The starting design is an 80-residue minibinder that lays two helices across a mostly loop-built surface of its target, a transcription factor zinc-finger domain-containing protein from Bacillota.

Target sequence: MVFCPFCEGQGLICKADIVGKNIQIYICEECDSMWKTPKIEKENCYGFGDFMKEIGLKGLWSELQNVERL

Starting binder: VKAIKIMKRYQRRIRRTKRYMKKVEVNLEDVKQKPKSAHLRQIEKLLKETYERLKIRLKRLIIMFKIFLKKHGLHHYLAA

Computed backbone of the complex, before any changes:
């Protein structure tokens, strides 16, 4: 079980695949923080919404599949 | 001075929790408008679970905040 460093130690990190892309991400269930690697740190964080918009998507969880808590 | 710092911490935590709940609400509404598939049912389950945890967290924060404000004579901040 892995916790988000930004959610006061309470947010859980999920692994997910982006539908229609060959990209795997790690995302917090509660905030907009995401990671491209399983090394969950404050220094290597991206914004989920901004990242998804960059690749032509809306930034909604319905755009994810194989979602699993770590 | 210490009481005001603690009060502001409660206010920040409450605002943050409400913001997280709003993001979950937006995603739940999106999933509900779509035909259910296996992956959307899994996502809806996770979103509902997250929403319930946040709701319980918010209720606890508000209760603790009201108790704190009453104890320190600050309940005029309750509407803020």
């Amino acid at each position: 079980m892995v916790f988000c460093p930004f959610c006061e130690g309470q947010g859980l990190i999920c692994k997910a695949d982006i539908v229609g892309k060959n990209i795997q991400i790690y995302i917090c269930e509660e905030c907009d923080s995401m990671w491209k690697t399983p090394k969950i740190e404050k220094e290597n964080c991206y914004g989920f919404g901004d990242f998804m918009k960059e690749i032509g998507l809306k930034g909604l969880w319905s755009e994810l599949q194989n979602v699993e808590r770590l | 001075v210490k009481a005001i710092k603690i009060m502001k911490r409660y206010q920040r935590r409450i605002r943050r929790t409400k913001r997280y709940m709003k993001k979950v609400e937006v995603n739940l509404e999106d999933v509900k408008q779509k035909p259910k598939s296996a992956h959307l049912r899994q996502i809806e389950k996770l979103l509902k679970e997250t929403y319930e945890r946040l709701k319980i967290r918010l209720k606890r924060l508000i209760i603790m905040f009201k108790i704190f404000l009453k104890k320190h004579g600050l309940h005029h901040y309750l509407a803020a």

The binder's Arg13, Arg16, Lys23, Arg53 and Arg57 form salt bridges with an acidic patch comprising the target's Glu8, Glu29, Glu30 and Asp32. Toward the turn between the helices, binder Asn27, Asp30, Leu40 and Ile43 settle against the target loop around Trp61. The structures and binding effects described here, however plausible, are computed and have not been measured. Each variant adds mutations to the best design so far.

The first variant combines R13D and T50V and ranks about level with the start. Binder Asp13 puts a negative charge beside target Glu8, where arginine made a salt bridge. Valine still touches target Glu29 but lacks the hydroxyl with which threonine hydrogen-bonded to it. New contacts, including a salt bridge from binder Arg53 to target Glu30, may compensate. Neither mutation is kept.

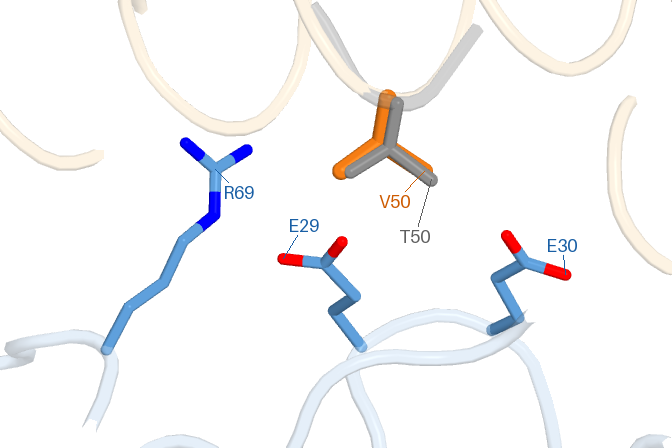
T50V beside target Glu29, Glu30 and Arg69, with the old side chain gray, the new one orange and target residues blue. Here and below, any dashes link polar atoms that lie close in one sampled model; the description keeps to bonds found in a majority of the models.

With K23N and T50K, predicted affinity is essentially unchanged. The shorter Asn23 gives up the binder's salt bridge to target Asp32, but Lys50 supplies one from the other helix and hydrogen-bonds to the backbone of target Glu30. One lysine appears to stand in for the other, and the starting design stays.

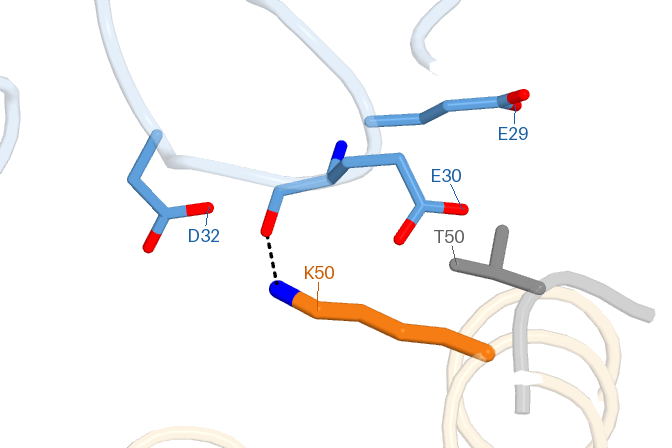
T50K with target Glu29, Glu30 and Asp32.

The variant carrying K23R and H39R ranks higher. Binder Arg23 keeps the salt bridge to target Asp32 and adds hydrogen bonds to the backbone at Glu30 and Cys31. Binder Arg39 lies against target Gln65, as histidine did, and also bonds to the backbone at Ser62 and Leu64. Arginine's reach and multiple donors suit the free carbonyls of loops, so either mutation could be responsible. Both are carried forward.

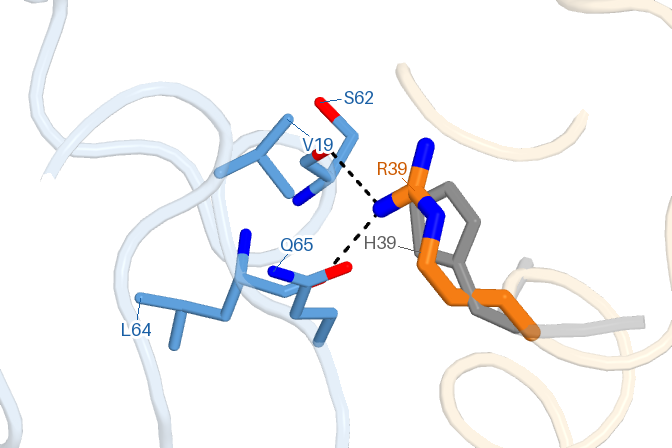
H39R among target Val19, Ser62, Leu64 and Gln65.

Y20H, L46D, E49D and R53V together give a far lower predicted affinity and are discarded. Previously, binder Tyr20 rested on target Cys7, Glu30 and Cys31, and binder Leu46 on target Val67 and Arg69, while binder Glu49 and Arg53 paired with target Arg69 and Glu29, respectively. The variant cannot be placed reliably, so its contacts are unknown. Losing both nonpolar packing and a positive charge near the acidic patch is a plausible cause.

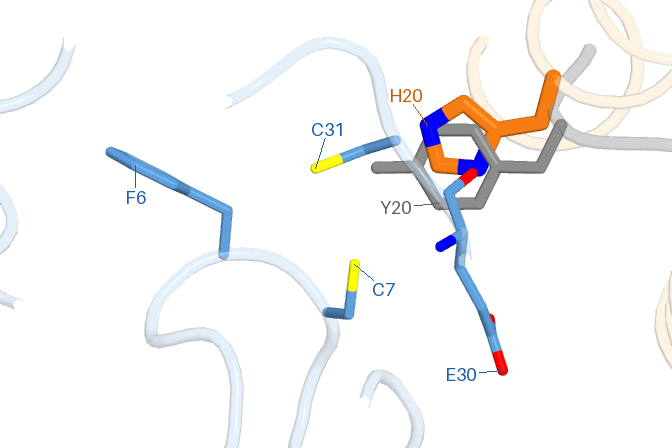
Y20H with target Phe6, Cys7, Glu30 and Cys31.

The pair R13E and L54A is far inferior by the score and is dropped. Binder Glu13 faces target Glu8 with a like charge, and Ala54 is too short to maintain leucine's contact with target Glu30. Binder Arg23 also lets go of target Asp32. Since an acid at position 13 was tolerated earlier, suspicion falls on the missing leucine or on the combination.

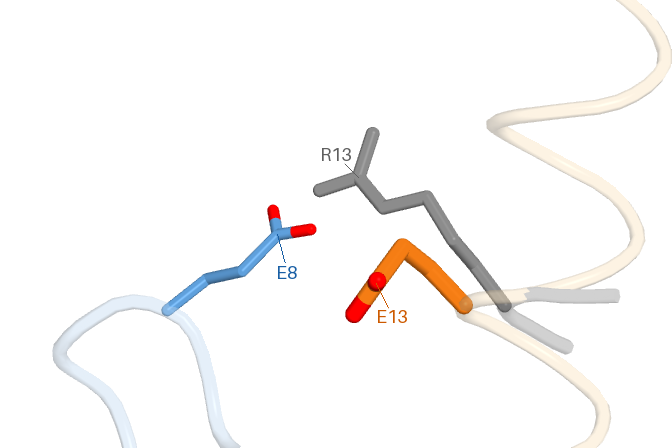
R13E opposite target Glu8.

Introducing Y20N and K32R raises predicted affinity, and both are retained. Binder Asn20 still touches target Glu30 and Cys31 but lacks tyrosine's contact with Cys7. Binder position 32 makes no lasting contact as either lysine or arginine. Elsewhere, binder Thr50 gains packing against target Glu30, while binder Arg16 loses its salt bridge to target Glu8. These contacts do not readily explain the gain.

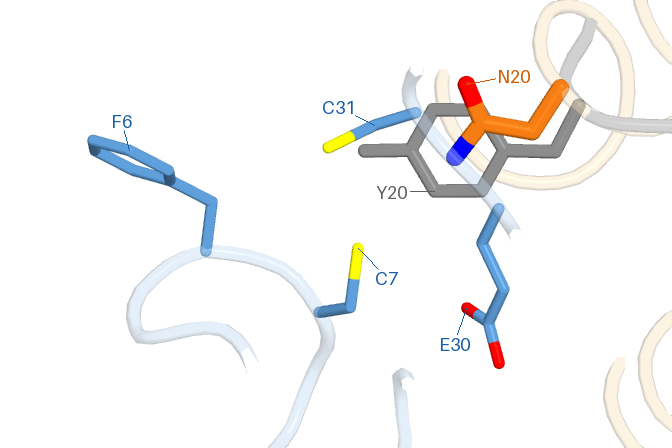
Y20N with target Phe6, Cys7, Glu30 and Cys31.

I43M with L47F leaves the ranking about where it was. Both binder positions continue to touch target Trp61, and methionine exchanges isoleucine's contact with target Val67 for one with Leu64. This nonpolar patch seems to accept different hydrophobic shapes without rewarding the added bulk. The best design so far is unchanged.

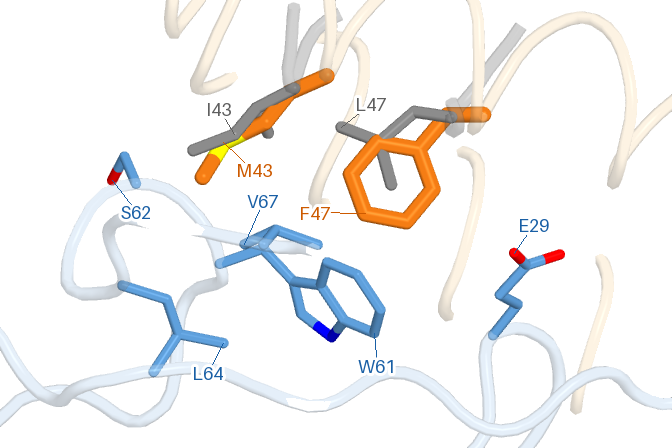
I43M and L47F amid target Glu29, Trp61, Ser62, Leu64 and Val67.

A variant bearing K2S, V24I, L47R and K48I is superior by the score and becomes the best design so far. Binder Arg47 preserves leucine's packing against target Trp61 and adds a hydrogen bond to the backbone of target Glu29. Binder positions 2 and 48 remain off the interface, and position 24 still only grazes target Glu29. Arg47 offers the most visible explanation, but its effect is not isolated.

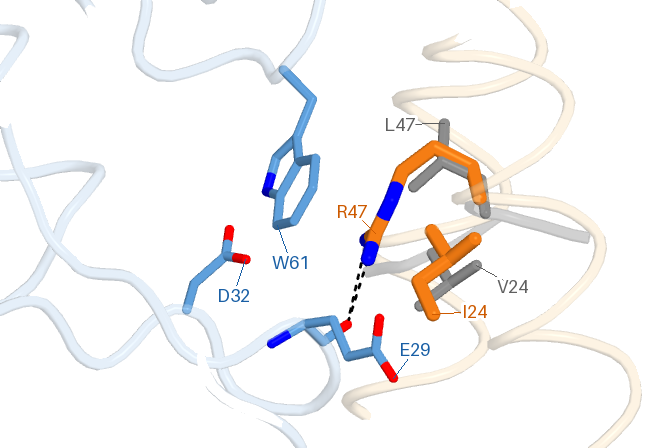
L47R and V24I near target Glu29, Asp32 and Trp61.

Predicted affinity hardly moves with L46I and E49K, which are not adopted. Isoleucine takes over leucine's contact with target Val67, whereas binder Lys49 forfeits the salt bridge to target Arg69. That bridge may be worth little, or a new one between binder Arg53 and target Glu30 may offset it.

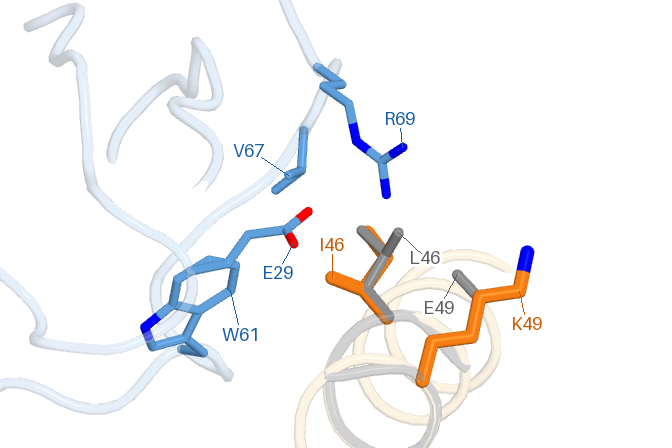
L46I and E49K with target Glu29, Trp61, Val67 and Arg69.

Next, V26F with D30L ranks lower and is set aside. Phenylalanine presses against target Leu60, which valine only brushed. Binder Leu30 also touches that residue but cannot make aspartate's hydrogen bond to target Ser62, and binder Asn27 and Lys34 lose their packing on the same loop. More hydrophobic surface apparently does not repay the disturbed polar fit.

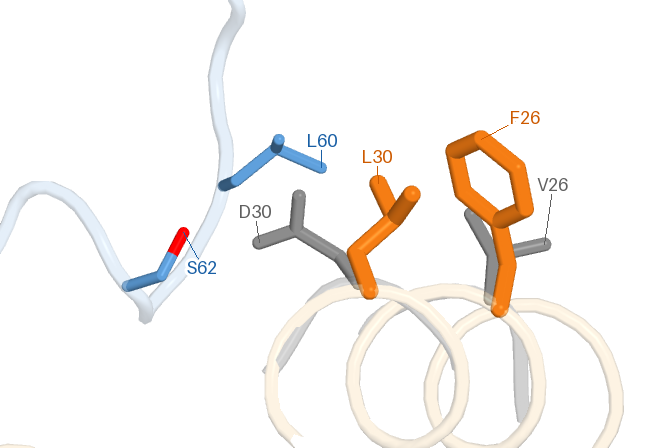
D30L and V26F beside target Leu60 and Ser62.

R13Q and N27P make predicted affinity far lower, and neither is kept. Binder Gln13 touches target Glu8 without the salt bridge. Binder Pro27 loses asparagine's packing and backbone hydrogen bond with target Trp61, and binder Asp30 and Lys34 also disengage from that loop. Proline lacks a backbone amide hydrogen and tends to distort helices, which could explain why the losses spread.

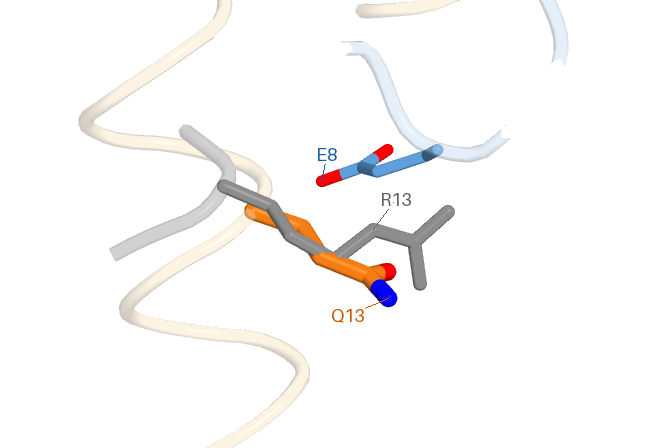
R13Q opposite target Glu8.

Combining N27W, R39I, R53Q and L54K yields a variant that ranks far lower and is rejected. No dependable binding geometry emerges. The mutations remove the binder side chains that hydrogen-bonded to the target backbone at Trp61, Ser62 and Leu64, paired with Glu29 and packed against Glu30. Any of these losses could contribute.

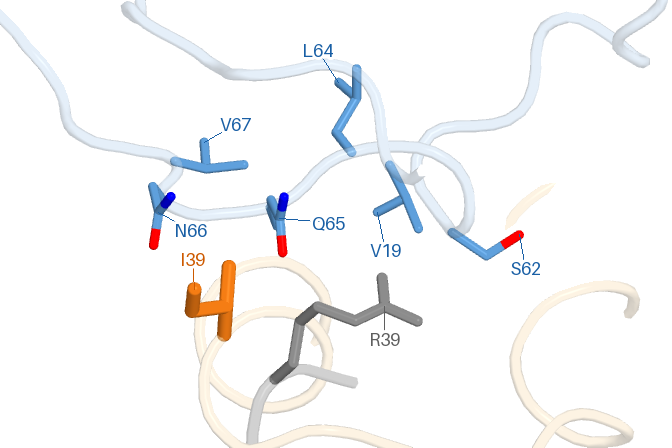
R39I, laid onto the earlier design's pose, with target Val19, Ser62, Leu64, Gln65, Asn66 and Val67.

When N27W is paired with R47N, the result is far inferior by the score and is not kept. The model again finds no trustworthy placement. Binder Asn27 and Arg47 had each touched target Trp61 while bonding to the target backbone. Tryptophan may be too bulky for the first site, and asparagine too short for the second.

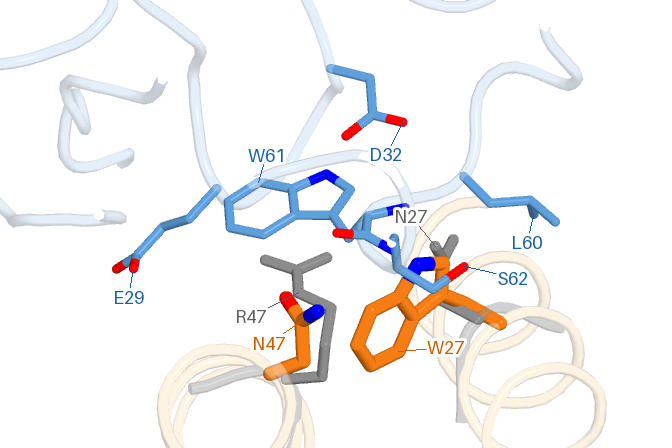
R47N and N27W, laid onto the earlier design's pose, with target Glu29, Asp32, Leu60, Trp61 and Ser62.

R13K plus E49R ranks on a par with the best design so far, which stays in place. Lysine preserves the salt bridge to target Glu8. Binder Arg49 replaces an attraction to target Arg69 with a like charge, while binder Arg53 again picks up target Glu30. The pairing at position 49 thus looks dispensable.

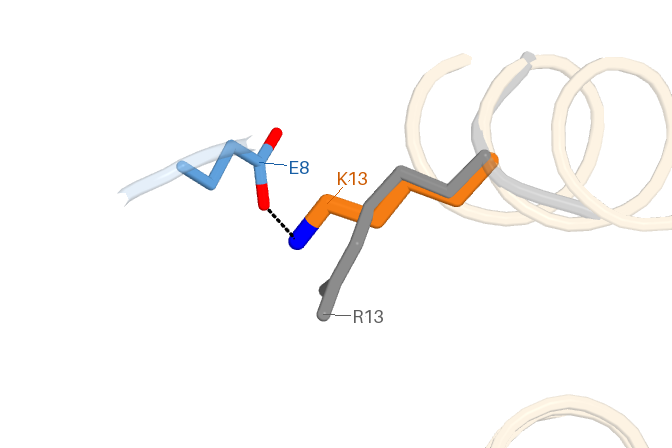
R13K opposite target Glu8.

The score is similar with K34H and R47L, so neither is adopted. Binder His34 only skims target Ser62, where lysine made closer contact. Binder Leu47 keeps the packing against target Trp61 but loses the hydrogen bond to the Glu29 backbone. This near tie cautions against crediting that bond with the earlier gain.

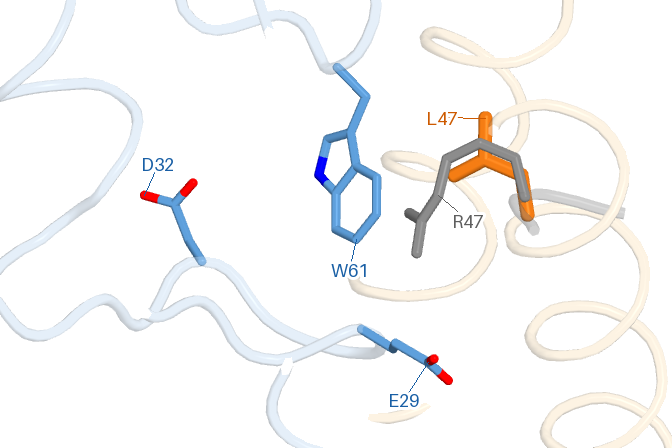
R47L near target Glu29, Asp32 and Trp61.

With R16K, L40V, R47G and L54A, predicted affinity is far lower, and the variant is dropped. Binder Lys16 gains a hydrogen bond to the backbone of target Phe6, but the smaller residues at 40, 47 and 54 largely withdraw from target Ser62, Trp61 and Glu30, respectively. The thinner packing probably outweighs the new bond, and glycine may also loosen the helix.

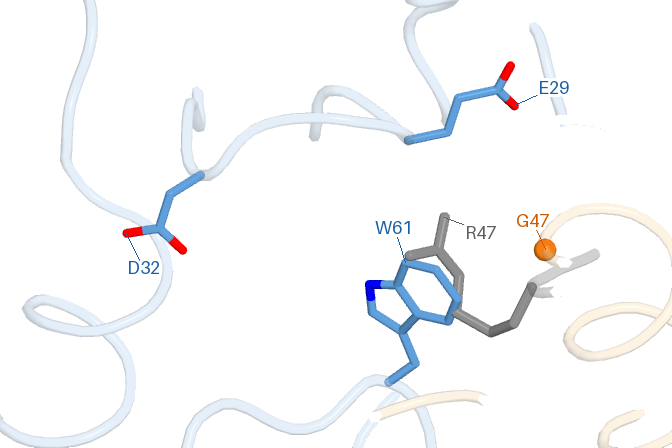
R47G near target Glu29, Asp32 and Trp61.

R13D together with R47F ranks lower and is not retained. Binder Asp13 trades the salt bridge for a like charge beside target Glu8, and binder Phe47 touches target Trp61 without bonding to the Glu29 backbone. Each residue was tolerated in an earlier background, so the cost may come from losing both polar interactions together.

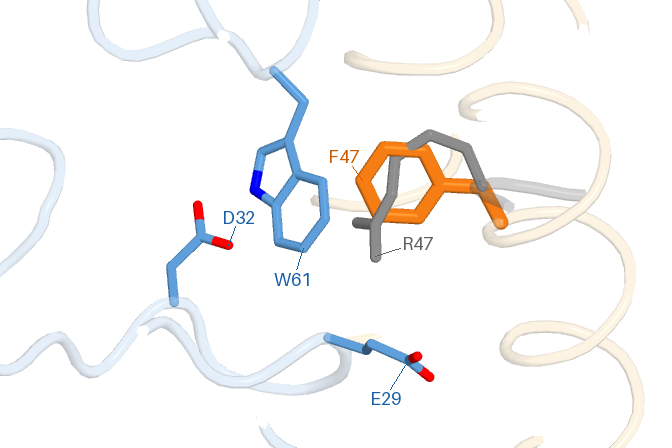
R47F near target Glu29, Asp32 and Trp61.

The best design overall carries K2S, Y20N, K23R, V24I, K32R, H39R, L47R and K48I. It ranks far higher than the start, and its interface is predicted with confidence.

Final binder: VSAIKIMKRYQRRIRRTKRNMKRIEVNLEDVRQKPKSARLRQIEKLRIETYERLKIRLKRLIIMFKIFLKKHGLHHYLAA

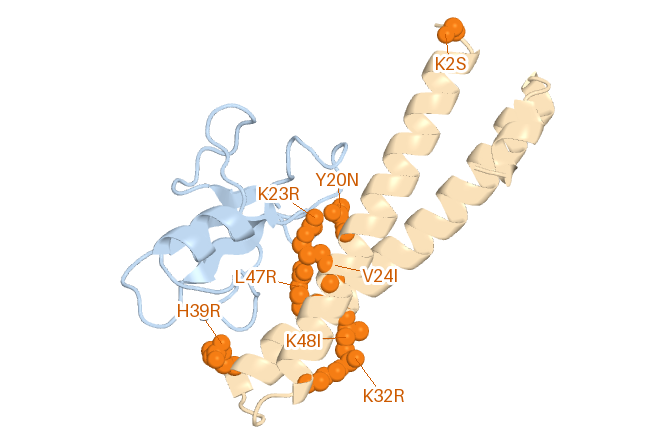
The final complex, with the target pale blue, the binder pale orange and side chains that differ from the start as orange spheres.

For this target, the predictions favor a binder that hydrogen-bonds to exposed loop backbone and meets the acidic patch with positive charge. Binder arginines at 23 and 39, favored as a pair, reach the backbone, while basic residues at 13, 53 and 57 face target Glu8, Glu29 and Glu30. Around target Trp61 and Ser62, the favored binder has small polar residues at 27 and 30, hydrophobic ones at 40 and 43, and a side chain at 47 large enough to pack, such as arginine or leucine. Binder position 20 does well with asparagine, 46 accepts leucine or isoleucine, and 49 tolerates either charge.

The predictions disfavor proline or tryptophan in place of binder Asn27, replacement of Leu54, large hydrophobic residues at both 26 and 30, and the trimming of several packing side chains at once. Because every mutation was tested alongside others, these preferences are inferences from combinations.